The binder covered a patch on an Agenet domain-containing protein from Solanum, where aromatic side chains from strands and loops sit among mostly acidic loop residues and a couple of lysines. The binder itself was a helical minibinder of 72 residues. All structures and binding effects here were computed rather than measured, so they may be mistaken.

Target sequence, possibly one domain of the protein: MGQKYQLPFKEGQTAEARCLEEGYRGAWFRCKVQEISRRGGHWSALLQYFDYPDEKWAWTELYQMGQLMLRPEYPPVYLKNKVSDVSSNSDATLVFDGTWREGDLVDWLCDDCYWSGQVTKLLDNGKAKIELLPPPLGEGKTYDAFVKDLRPSLDWSPERGWFMPASQVGESSRQYPNLLKLVSQGHAIVKGKRGRPARTGSS

Starting binder: MTEAERQLRRILRELKESVREAYEDGRPLTSRKKMGFKRQLKSVFDDHGEPFNMTDEDMQALVDRLRREVRQ

A model of the two together, with the target as the first chain:
């Protein structure tokens, strides 16, 4: 008796994928969902990895070891002083002040994928020291990264949408503006989109 | 056999199997697979305090050697 498909992903959608294989842990790969199908009793997606065009499209089981291997495309990020540029075409928007602090949870663009980790030290010349998530959640180790290659880490689930990951014990909370969930365009037709998070007015 | 040697042998066996699968598909091993295996190899060296000096060219040469082996 198969379960009905209850995830929001659709064929043709841009997304991010992860896998639990050693060497890849803690990395998000940009991809396109080419097909969604039930295979061997499990829902799977046929993924095309944008940044690896030499890779054959591959089937990925959506739930592995109790974890979801796919999430929507990372939401648009706007600098706080550029709020007028916010697109109405996204389901969520992150407003970011453009600065980093020790303890910030980040995704680091390296090797054509985004590695989740934490800023451990600010360095000169637009750099920061990043520690990747430790095994088994990530690959560990510390790296010097250019801050231009960093984005805030976010979590996603079908039930919550995009949200801020929990900080470590004892860390001061970084005050990101709340994520905005944007309803679809043509709002006169869109029904039942009330209860959205407060719009960001934060600095 | 040391733990490092055991880990390296496992990674190389898995790499060879991935090369075999790609060969059977008539395709080269993908750049994502190469990156993943290179990071696995690096992790073993790093965990044991050994320098890791393999370039992308060295990784490709290893893959090419394994591909010749699986063709036999």
């Amino acid at each position: 008796m198969g379960q009905k498909y209850q995830l929001p992903f659709k064929e043709g959608q841009t997304a991010e994928a992860r896998c639990l294989e050693e060497g890849y842990r803690g990395a998000w790969f940009r991809c396109k969902v080419q097909e969604i199908s039930r295979r061997g009793g499990h829902w799977s997606a046929l993924l095309q990895y944008f940044d690896y065009p030499d890779e054959k499209w591959a089937w990925t089981e959506l739930y592995q070891m109790g974890q979801l291997m796919l999430r929507p495309e990372y939401p648009p990020v706007y600098l706080k002083n550029k709020v007028s540029d916010v697109s109405s075409n996204s389901d969520a928007t992150l407003v970011f002040d453009g600065t980093w602090r020790e303890g910030d949870l980040v995704d680091w663009l390296c090797d054509d994928c985004y590695w989740s980790g934490q800023v451990t030290k600010l360095l000169d010349n637009g750099k920061a020291k990043i520690e990747l998530l430790p095994p088994p959640l990530g690959e560990g180790k510390t790296y010097d990264a250019f801050v231009k290659d960093l984005r805030p880490s976010l979590d996603w689930s079908p039930e919550r949408g995009w949200f801020m990951p929990a900080s470590q014990v004892g860390e001061s909370s970084r005050q990101y503006p709340n994520l905005l969930k944007l309803v679809s365009q043509g709002h006169a037709i869109v029904k039942g989109k009330r209860g959205r998070p407060a719009r960001t007015g934060s600095s | 056999m040391t733990e490092a040697e055991r880990q390296l042998r496992r990674i190389l066996r898995e790499l060879k199997e991935s090369v075999r699968e790609a060969y059977e598909d008539g395709r080269p091993l993908t750049s994502r697979k190469k990156m993943g295996f290179k990071r696995q190899l690096k992790s073993v060296f790093d965990d044991h305090g050994e320098p890791f000096n393999m370039t992308d060219e060295d990784m490709q040469a290893l893959v090419d050697r394994l591909r010749r082996e699986v063709r036999q």

In the starting model, the binder's second helix and the loop before it made most of the contacts. From the first helix, R10 and D25 formed salt bridges with target E22 and K56, respectively. Each variant was built from and compared with the current lead, meaning the best design up to that point. Mutations always refer to the binder.

The first variant combined R27E and R39P. Loop residue R27 had rested against target K56, while R39, in the second helix, had paired with target D111 and lain against W115. Predicted affinity fell sharply, and no reliable pose emerged. Proline removes the charge and tends to disrupt a helix, making it a plausible cause, though R27E was not tested separately.

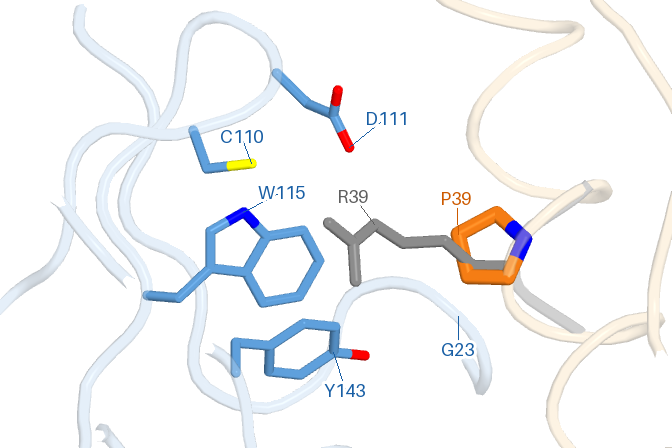
R39P overlaid on the starting pose near target D111 and W115, with the old side chain gray, the new one orange and target residues blue. Each close-up shows one of several predicted models, with close polar atoms joined by dashes; the text follows the consensus of the predictions, so the two can differ.

Next came S31E and R32W at the beginning of the second helix. S31 had hydrogen-bonded to target D54, and R32 had lain among target Y24, F29, Y49 and Y52 while pairing with E55. This variant ranked better and became the current lead. E31 kept only the backbone bond to target D54, while W32 contacted target C19, E21, Y24, F29, Y52 and E55. Nonpolar packing among the rings may have outweighed the lost salt bridge.

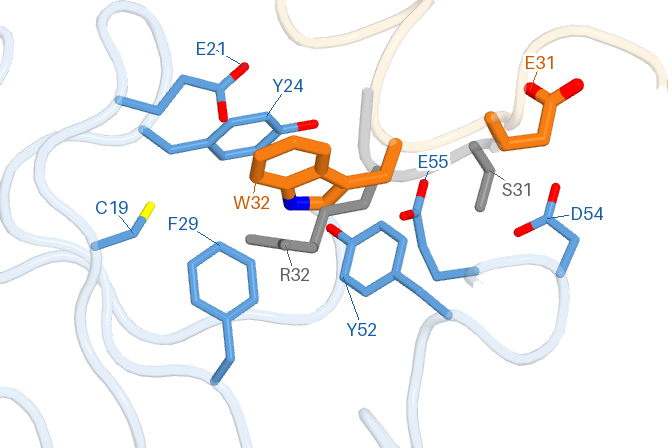
R32W and S31E with target Y24, F29, Y52, D54 and E55.

T30S and W32L then changed that tryptophan and a loop threonine that had hydrogen-bonded to target E55 and touched D54. The pair ranked far worse, and the binder could not be placed with confidence. Both side chains became smaller, but nothing showed whether either was unsuitable in itself or only in this combination, with E31 between them.

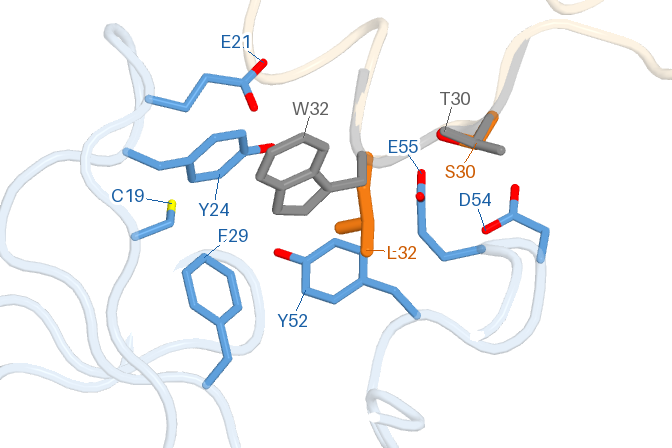
W32L and T30S overlaid on the lead's pose near target Y24, F29 and E55.

Another variant paired T30S with E31S, altering the threonine against target D54 and E55 and the glutamate whose link to D54 was a backbone bond. Predicted affinity rose, and both mutations were carried forward. S30 kept the threonine's contacts. The restored S31 regained its additional hydrogen bond to target D54 and touched Y52, and binder K33 gained a salt bridge with target E55. A small hydroxyl probably suited this acidic loop better than another negative charge.

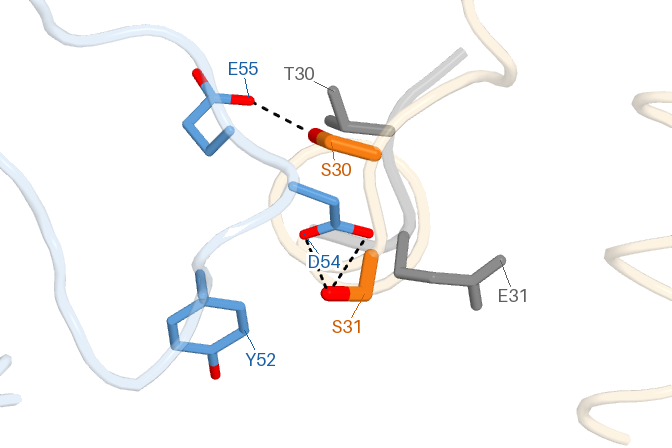
T30S and E31S beside target Y52, D54 and E55.

S30N and R39K replaced the serine bonded to target E55 and the arginine that met target G23, D111 and W115. The result was a large fall in predicted affinity, with no dependable pose. Both swaps preserved general chemical character, so side-chain shape may have mattered at one or both sites.

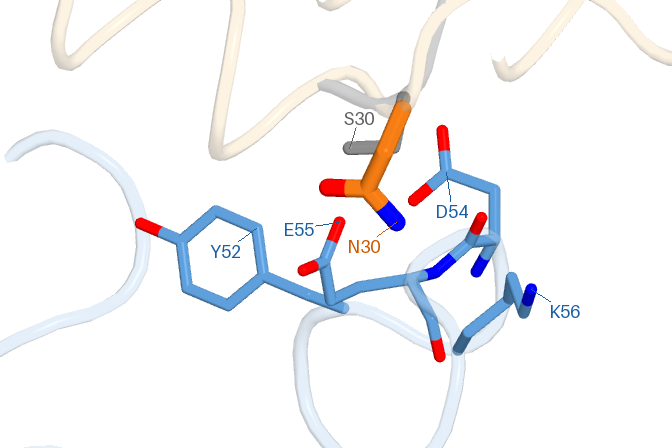
S30N overlaid on the lead's pose near target D54, E55 and K56.

D25N, R27Y and K33H came together. D25 and K33 had formed salt bridges with target K56 and E55, respectively, whereas R27 had only grazed target D54 and K56. The variant ranked worse. Y27 lay against target K56 and hydrogen-bonded to it, but N25 made no lasting contact and H33 only brushed target Y24 and E55. The new bond apparently did not make up for the lost charge pairs.

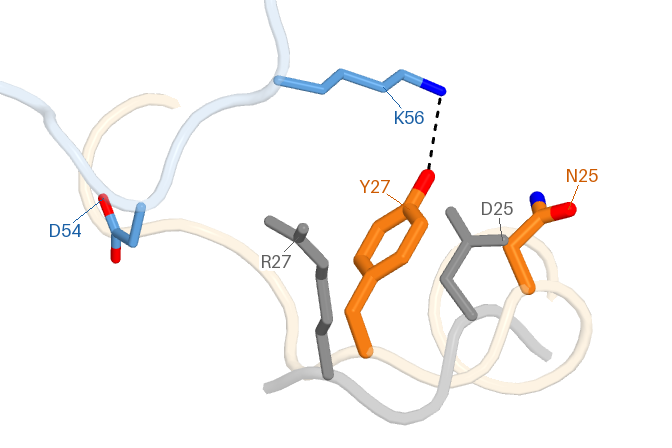
R27Y and D25N with target D54 and K56.

With S30L and G36W, the changes fell on the serine against target D54 and E55 and a second-helix glycine lightly touching target G23 and Y24. Predicted affinity dropped steeply, and the binder's placement was uncertain. Leucine cannot make serine's side-chain hydrogen bond, and tryptophan may have crowded the spot where the helix passed the target loop.

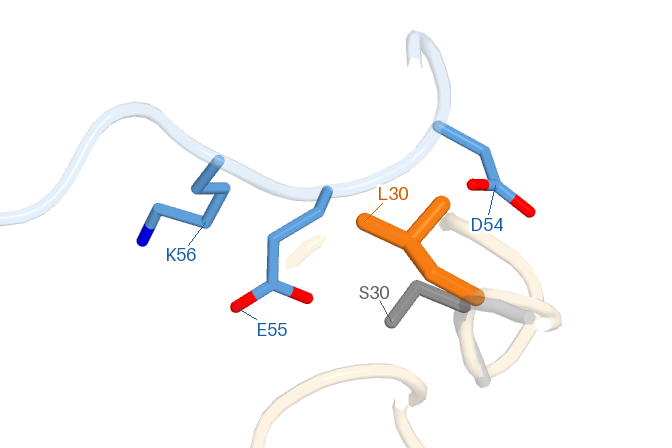
S30L overlaid on the lead's pose beside target D54, E55 and K56.

W32Y, M35R and R71A followed. W32 had sat in the target's aromatic cluster, M35 had touched target Y24, F29, Y52, D111 and W115, and R71, in the third helix, had no regular partner. This combination ranked worse. Y32 stayed among the rings and hydrogen-bonded to target E21, while A71 remained out of contact. R35 made polar links to target Y52, D111 and D112 but lost methionine's aromatic packing, which may have been worth more.

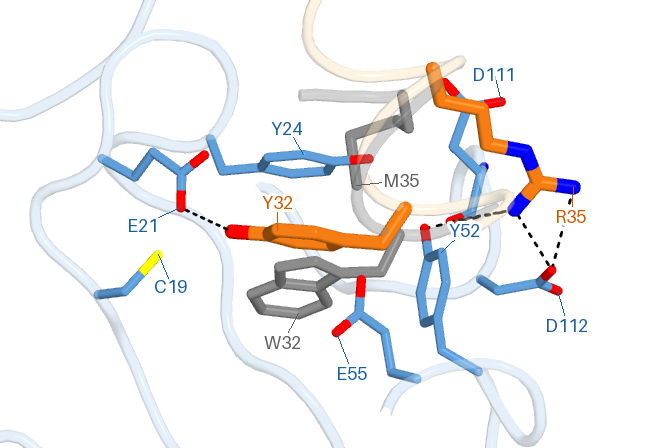
W32Y and M35R with target E21, Y24, Y52, D111 and D112.

R27D and Q40A changed an arginine that skimmed target D54 and K56 and a second-helix glutamine that lay against target E22 and bonded to its backbone. The variant ranked far below the current lead and gave no trustworthy pose. Aspartate may have been repelled by target D54, and alanine may have been too short to cover E22.

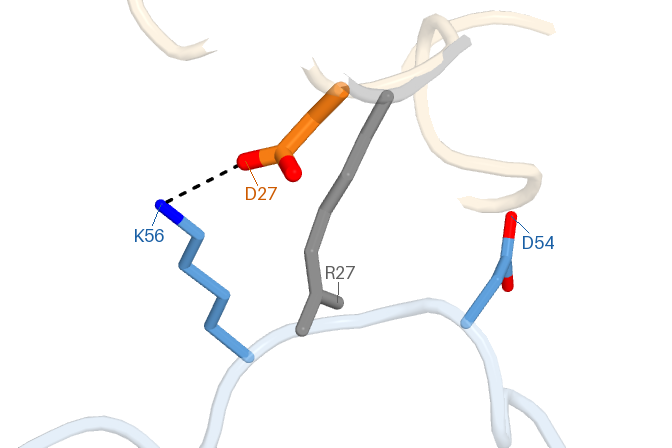
R27D beside target D54 and K56.

Then came D25A, G36I and R39K. D25 had paired with target K56, G36 had sat close to target G23 and Y24, and R39 had engaged target G23, D111 and W115. Predicted affinity fell a long way, without a convincing pose. A lost salt bridge, crowding at position 36 and lysine's different shape could all have contributed.

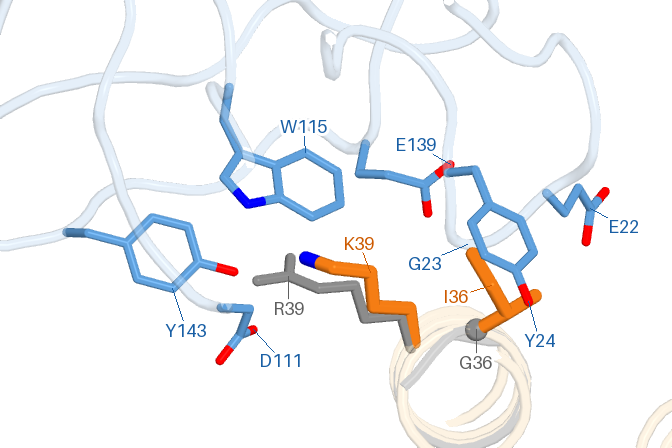
R39K and G36I overlaid on the lead's pose near target G23, Y24, D111 and W115.

W32N and M35W altered two residues that shared target Y24, F29 and Y52 as packing partners. This ranked far worse, and no clear binding arrangement was found. Asparagine probably offered the rings too little nonpolar surface, while a rigid tryptophan may not have fitted where flexible methionine had.

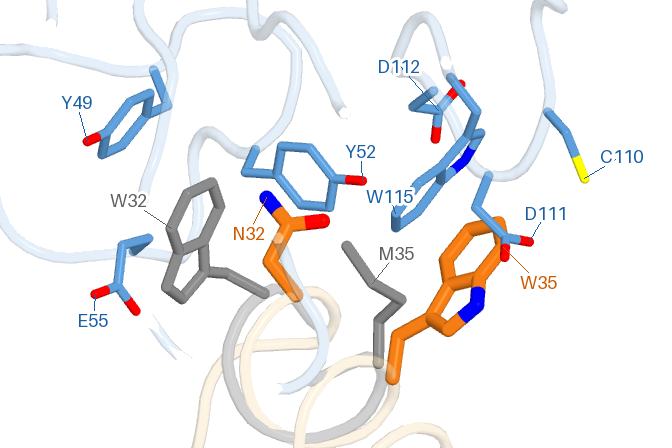
W32N and M35W overlaid on the lead's pose near target Y49, Y52, D111 and W115.

S31D, R39W and Q40R replaced the partners of target D54, D111 and E22, respectively. Predicted affinity fell heavily. The binder shifted to a different pose, in which none of the new residues held a consistent contact. Placing an acid beside target D54 while removing the positive charge at D111 plausibly undermined the original fit.

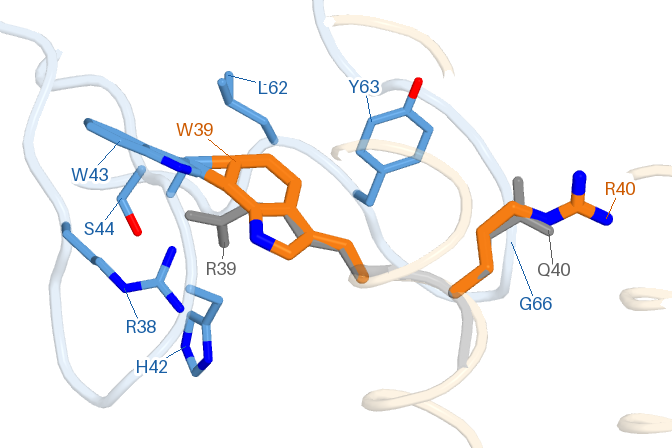
R39W and Q40R near target W43, L62 and Y63, with the earlier binder overlaid on the variant's pose.

The next set was W32L, Q40I and F45M. W32 had contacted target Y24, F29, Y49, Y52 and E55, Q40 had bonded to the backbone of target E22, and F45, in the second helix, had no stable target contact. Predicted affinity rose, making this the current lead.

L32 kept the backbone bond to target Y24 and all the packing except that with Y49. I40 lay against target E22 and G23, and M45 stayed off the interface. Elsewhere, binder E14 came near the like charge of target E22, and binder D46 lost touch with target K141. These contacts did not clearly explain the gain, and no single mutation could be credited. Leucine at 32 had fared badly alongside E31, Q40 and F45, so its effect seemed to depend on the surrounding sequence.

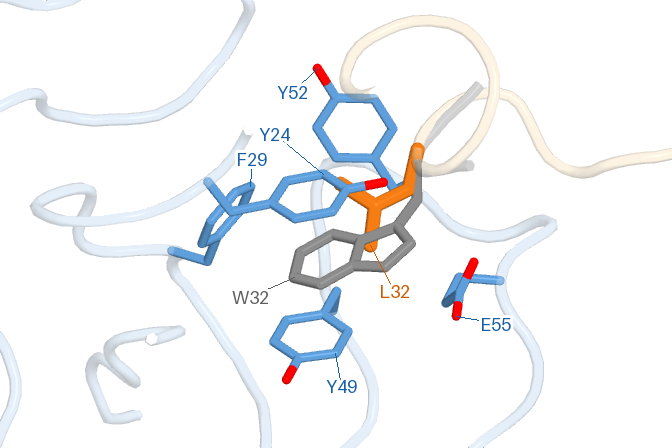
W32L among target Y24, F29, Y49, Y52 and E55.

S30Y and S31R replaced the serines hydrogen-bonded to target E55 and D54. The variant ranked far worse, with its pose unresolved. Arginine would complement the loop's charge, so limited room for one or both larger side chains was a likelier explanation than electrostatics.

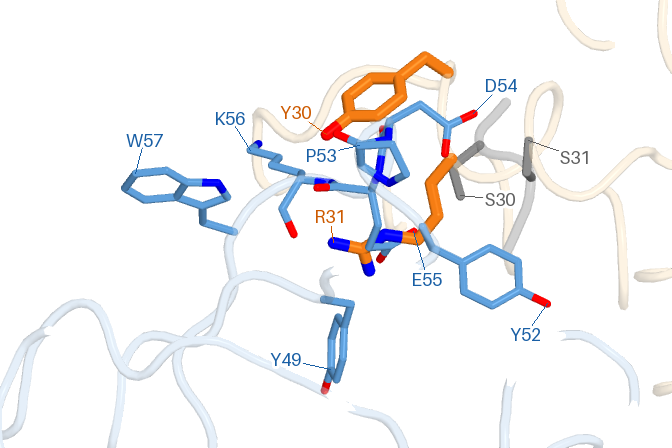
S30Y and S31R overlaid on the lead's pose near target Y52, D54 and E55.

E14H, S31Y and R39D were tried together. E14, in the first helix, had been near target E22, S31 had met target Y52 and D54, and R39 had paired with target D111. A steep fall in predicted affinity followed, and no credible pose was obtained. Any relief of repulsion at position 14 was probably swamped by an acid facing target D111, by bulk at position 31, or by both.

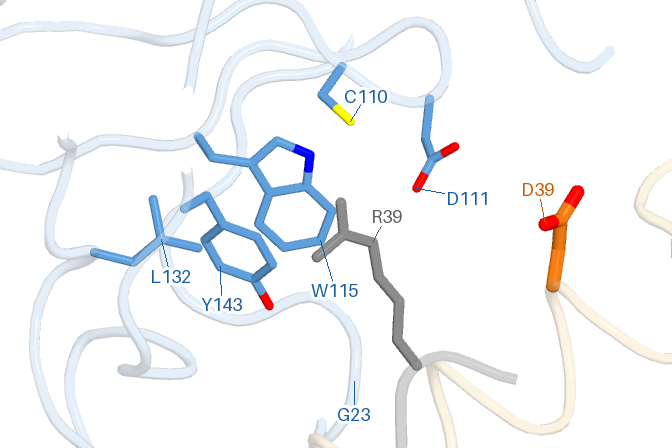
R39D overlaid on the lead's pose near target D111, W115 and Y143.

M35Q, I40R and M59I changed the methionine among the target's rings, the isoleucine on target E22 and G23, and a third-helix residue with no persistent target contact. This ranked worse than the current lead. R40 kept the packing and added a salt bridge with target E22, and I59 stayed off the interface. Q35, however, only grazed target Y24, Y52 and D111, again suggesting that nonpolar packing at 35 was hard to replace.

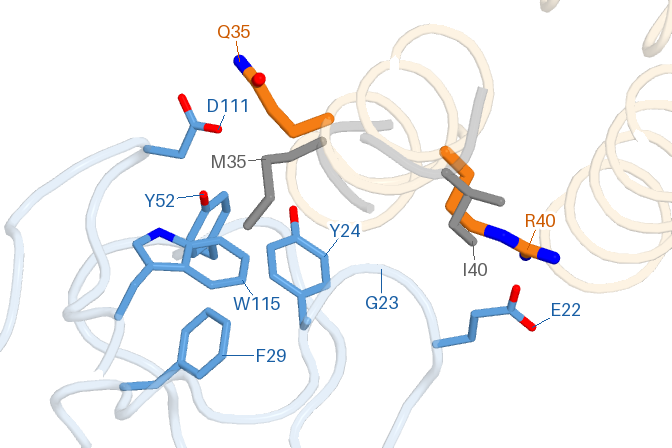
M35Q and I40R with target E22, Y24, F29, Y52 and W115.

R39K and I40L swapped the arginine on target D111 and W115 and the isoleucine on target E22 and G23. Predicted affinity fell. Both new residues kept those partners, although binder M35 lost its packing against target Y52. The contacts explained little here, but arginine's flat charged group or isoleucine's branching may have given a closer fit.

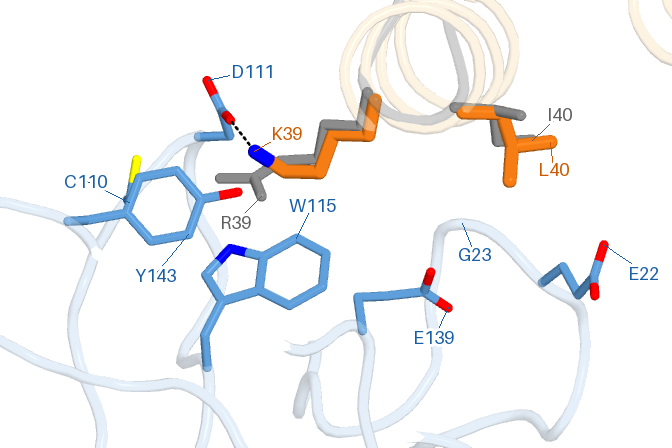
R39K and I40L with target E22, G23, D111 and W115.

K33A, R39Q and D47T changed second-helix residues that had formed salt bridges with target E55, D111 and K141, respectively. The variant ranked far worse. A33 just brushed target Y24, Q39 lay against target G23 and W115, and T47 had no lasting partner. Binder R27 also came close to the like charge of target K56. Losing the charge pairs together was the likely cause.

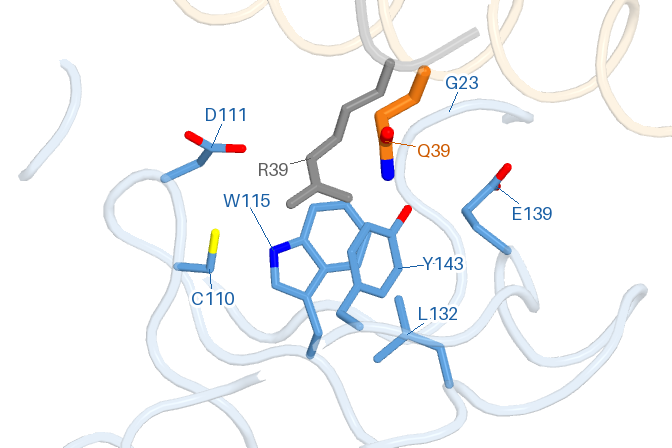
R39Q near target G23, D111 and W115.

The best design overall was the lead produced by W32L, Q40I and F45M. It differed from the start by T30S, R32L, Q40I and F45M, ranked far better than the start, and had a confidently predicted interface.

Its sequence: MTEAERQLRRILRELKESVREAYEDGRPLSSLKKMGFKRILKSVMDDHGEPFNMTDEDMQALVDRLRREVRQ

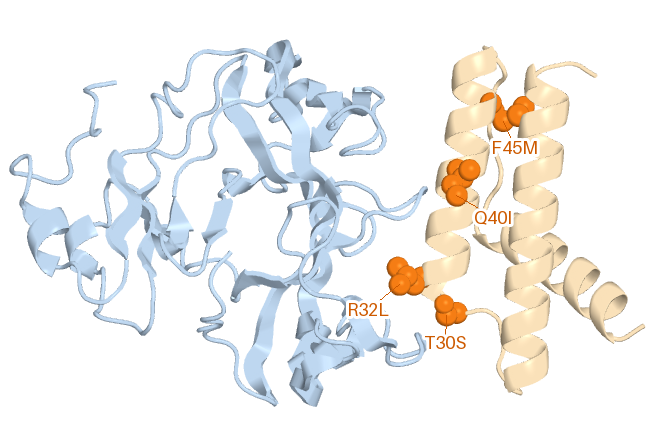
The whole final complex, with the target pale blue, the binder pale orange and side chains that differ from the start shown as orange spheres.

For this target, the predictions favored a helix that set nonpolar side chains against the aromatic cluster and surrounded them with matching charges. Binder positions 32 and 35 carried the central packing, with leucine or tryptophan at 32, depending on context, and methionine at 35. Small hydrogen-bonding serines at 30 and 31 suited target E55 and D54. Arginine at 39 engaged target D111 and W115, and every variant that replaced it ranked lower. Isoleucine at 40 covered target E22 and G23, while binder R10, D25, K33 and D47 paired with target E22, K56, E55 and K141, respectively.

The predictions disfavored bulky residues at binder positions 30, 31 and 36, polar or oversized replacements at 35, and removal of the surrounding salt bridges. Because every variant carried several mutations, these preferences were inferred from combinations and were best supported where the same pattern recurred.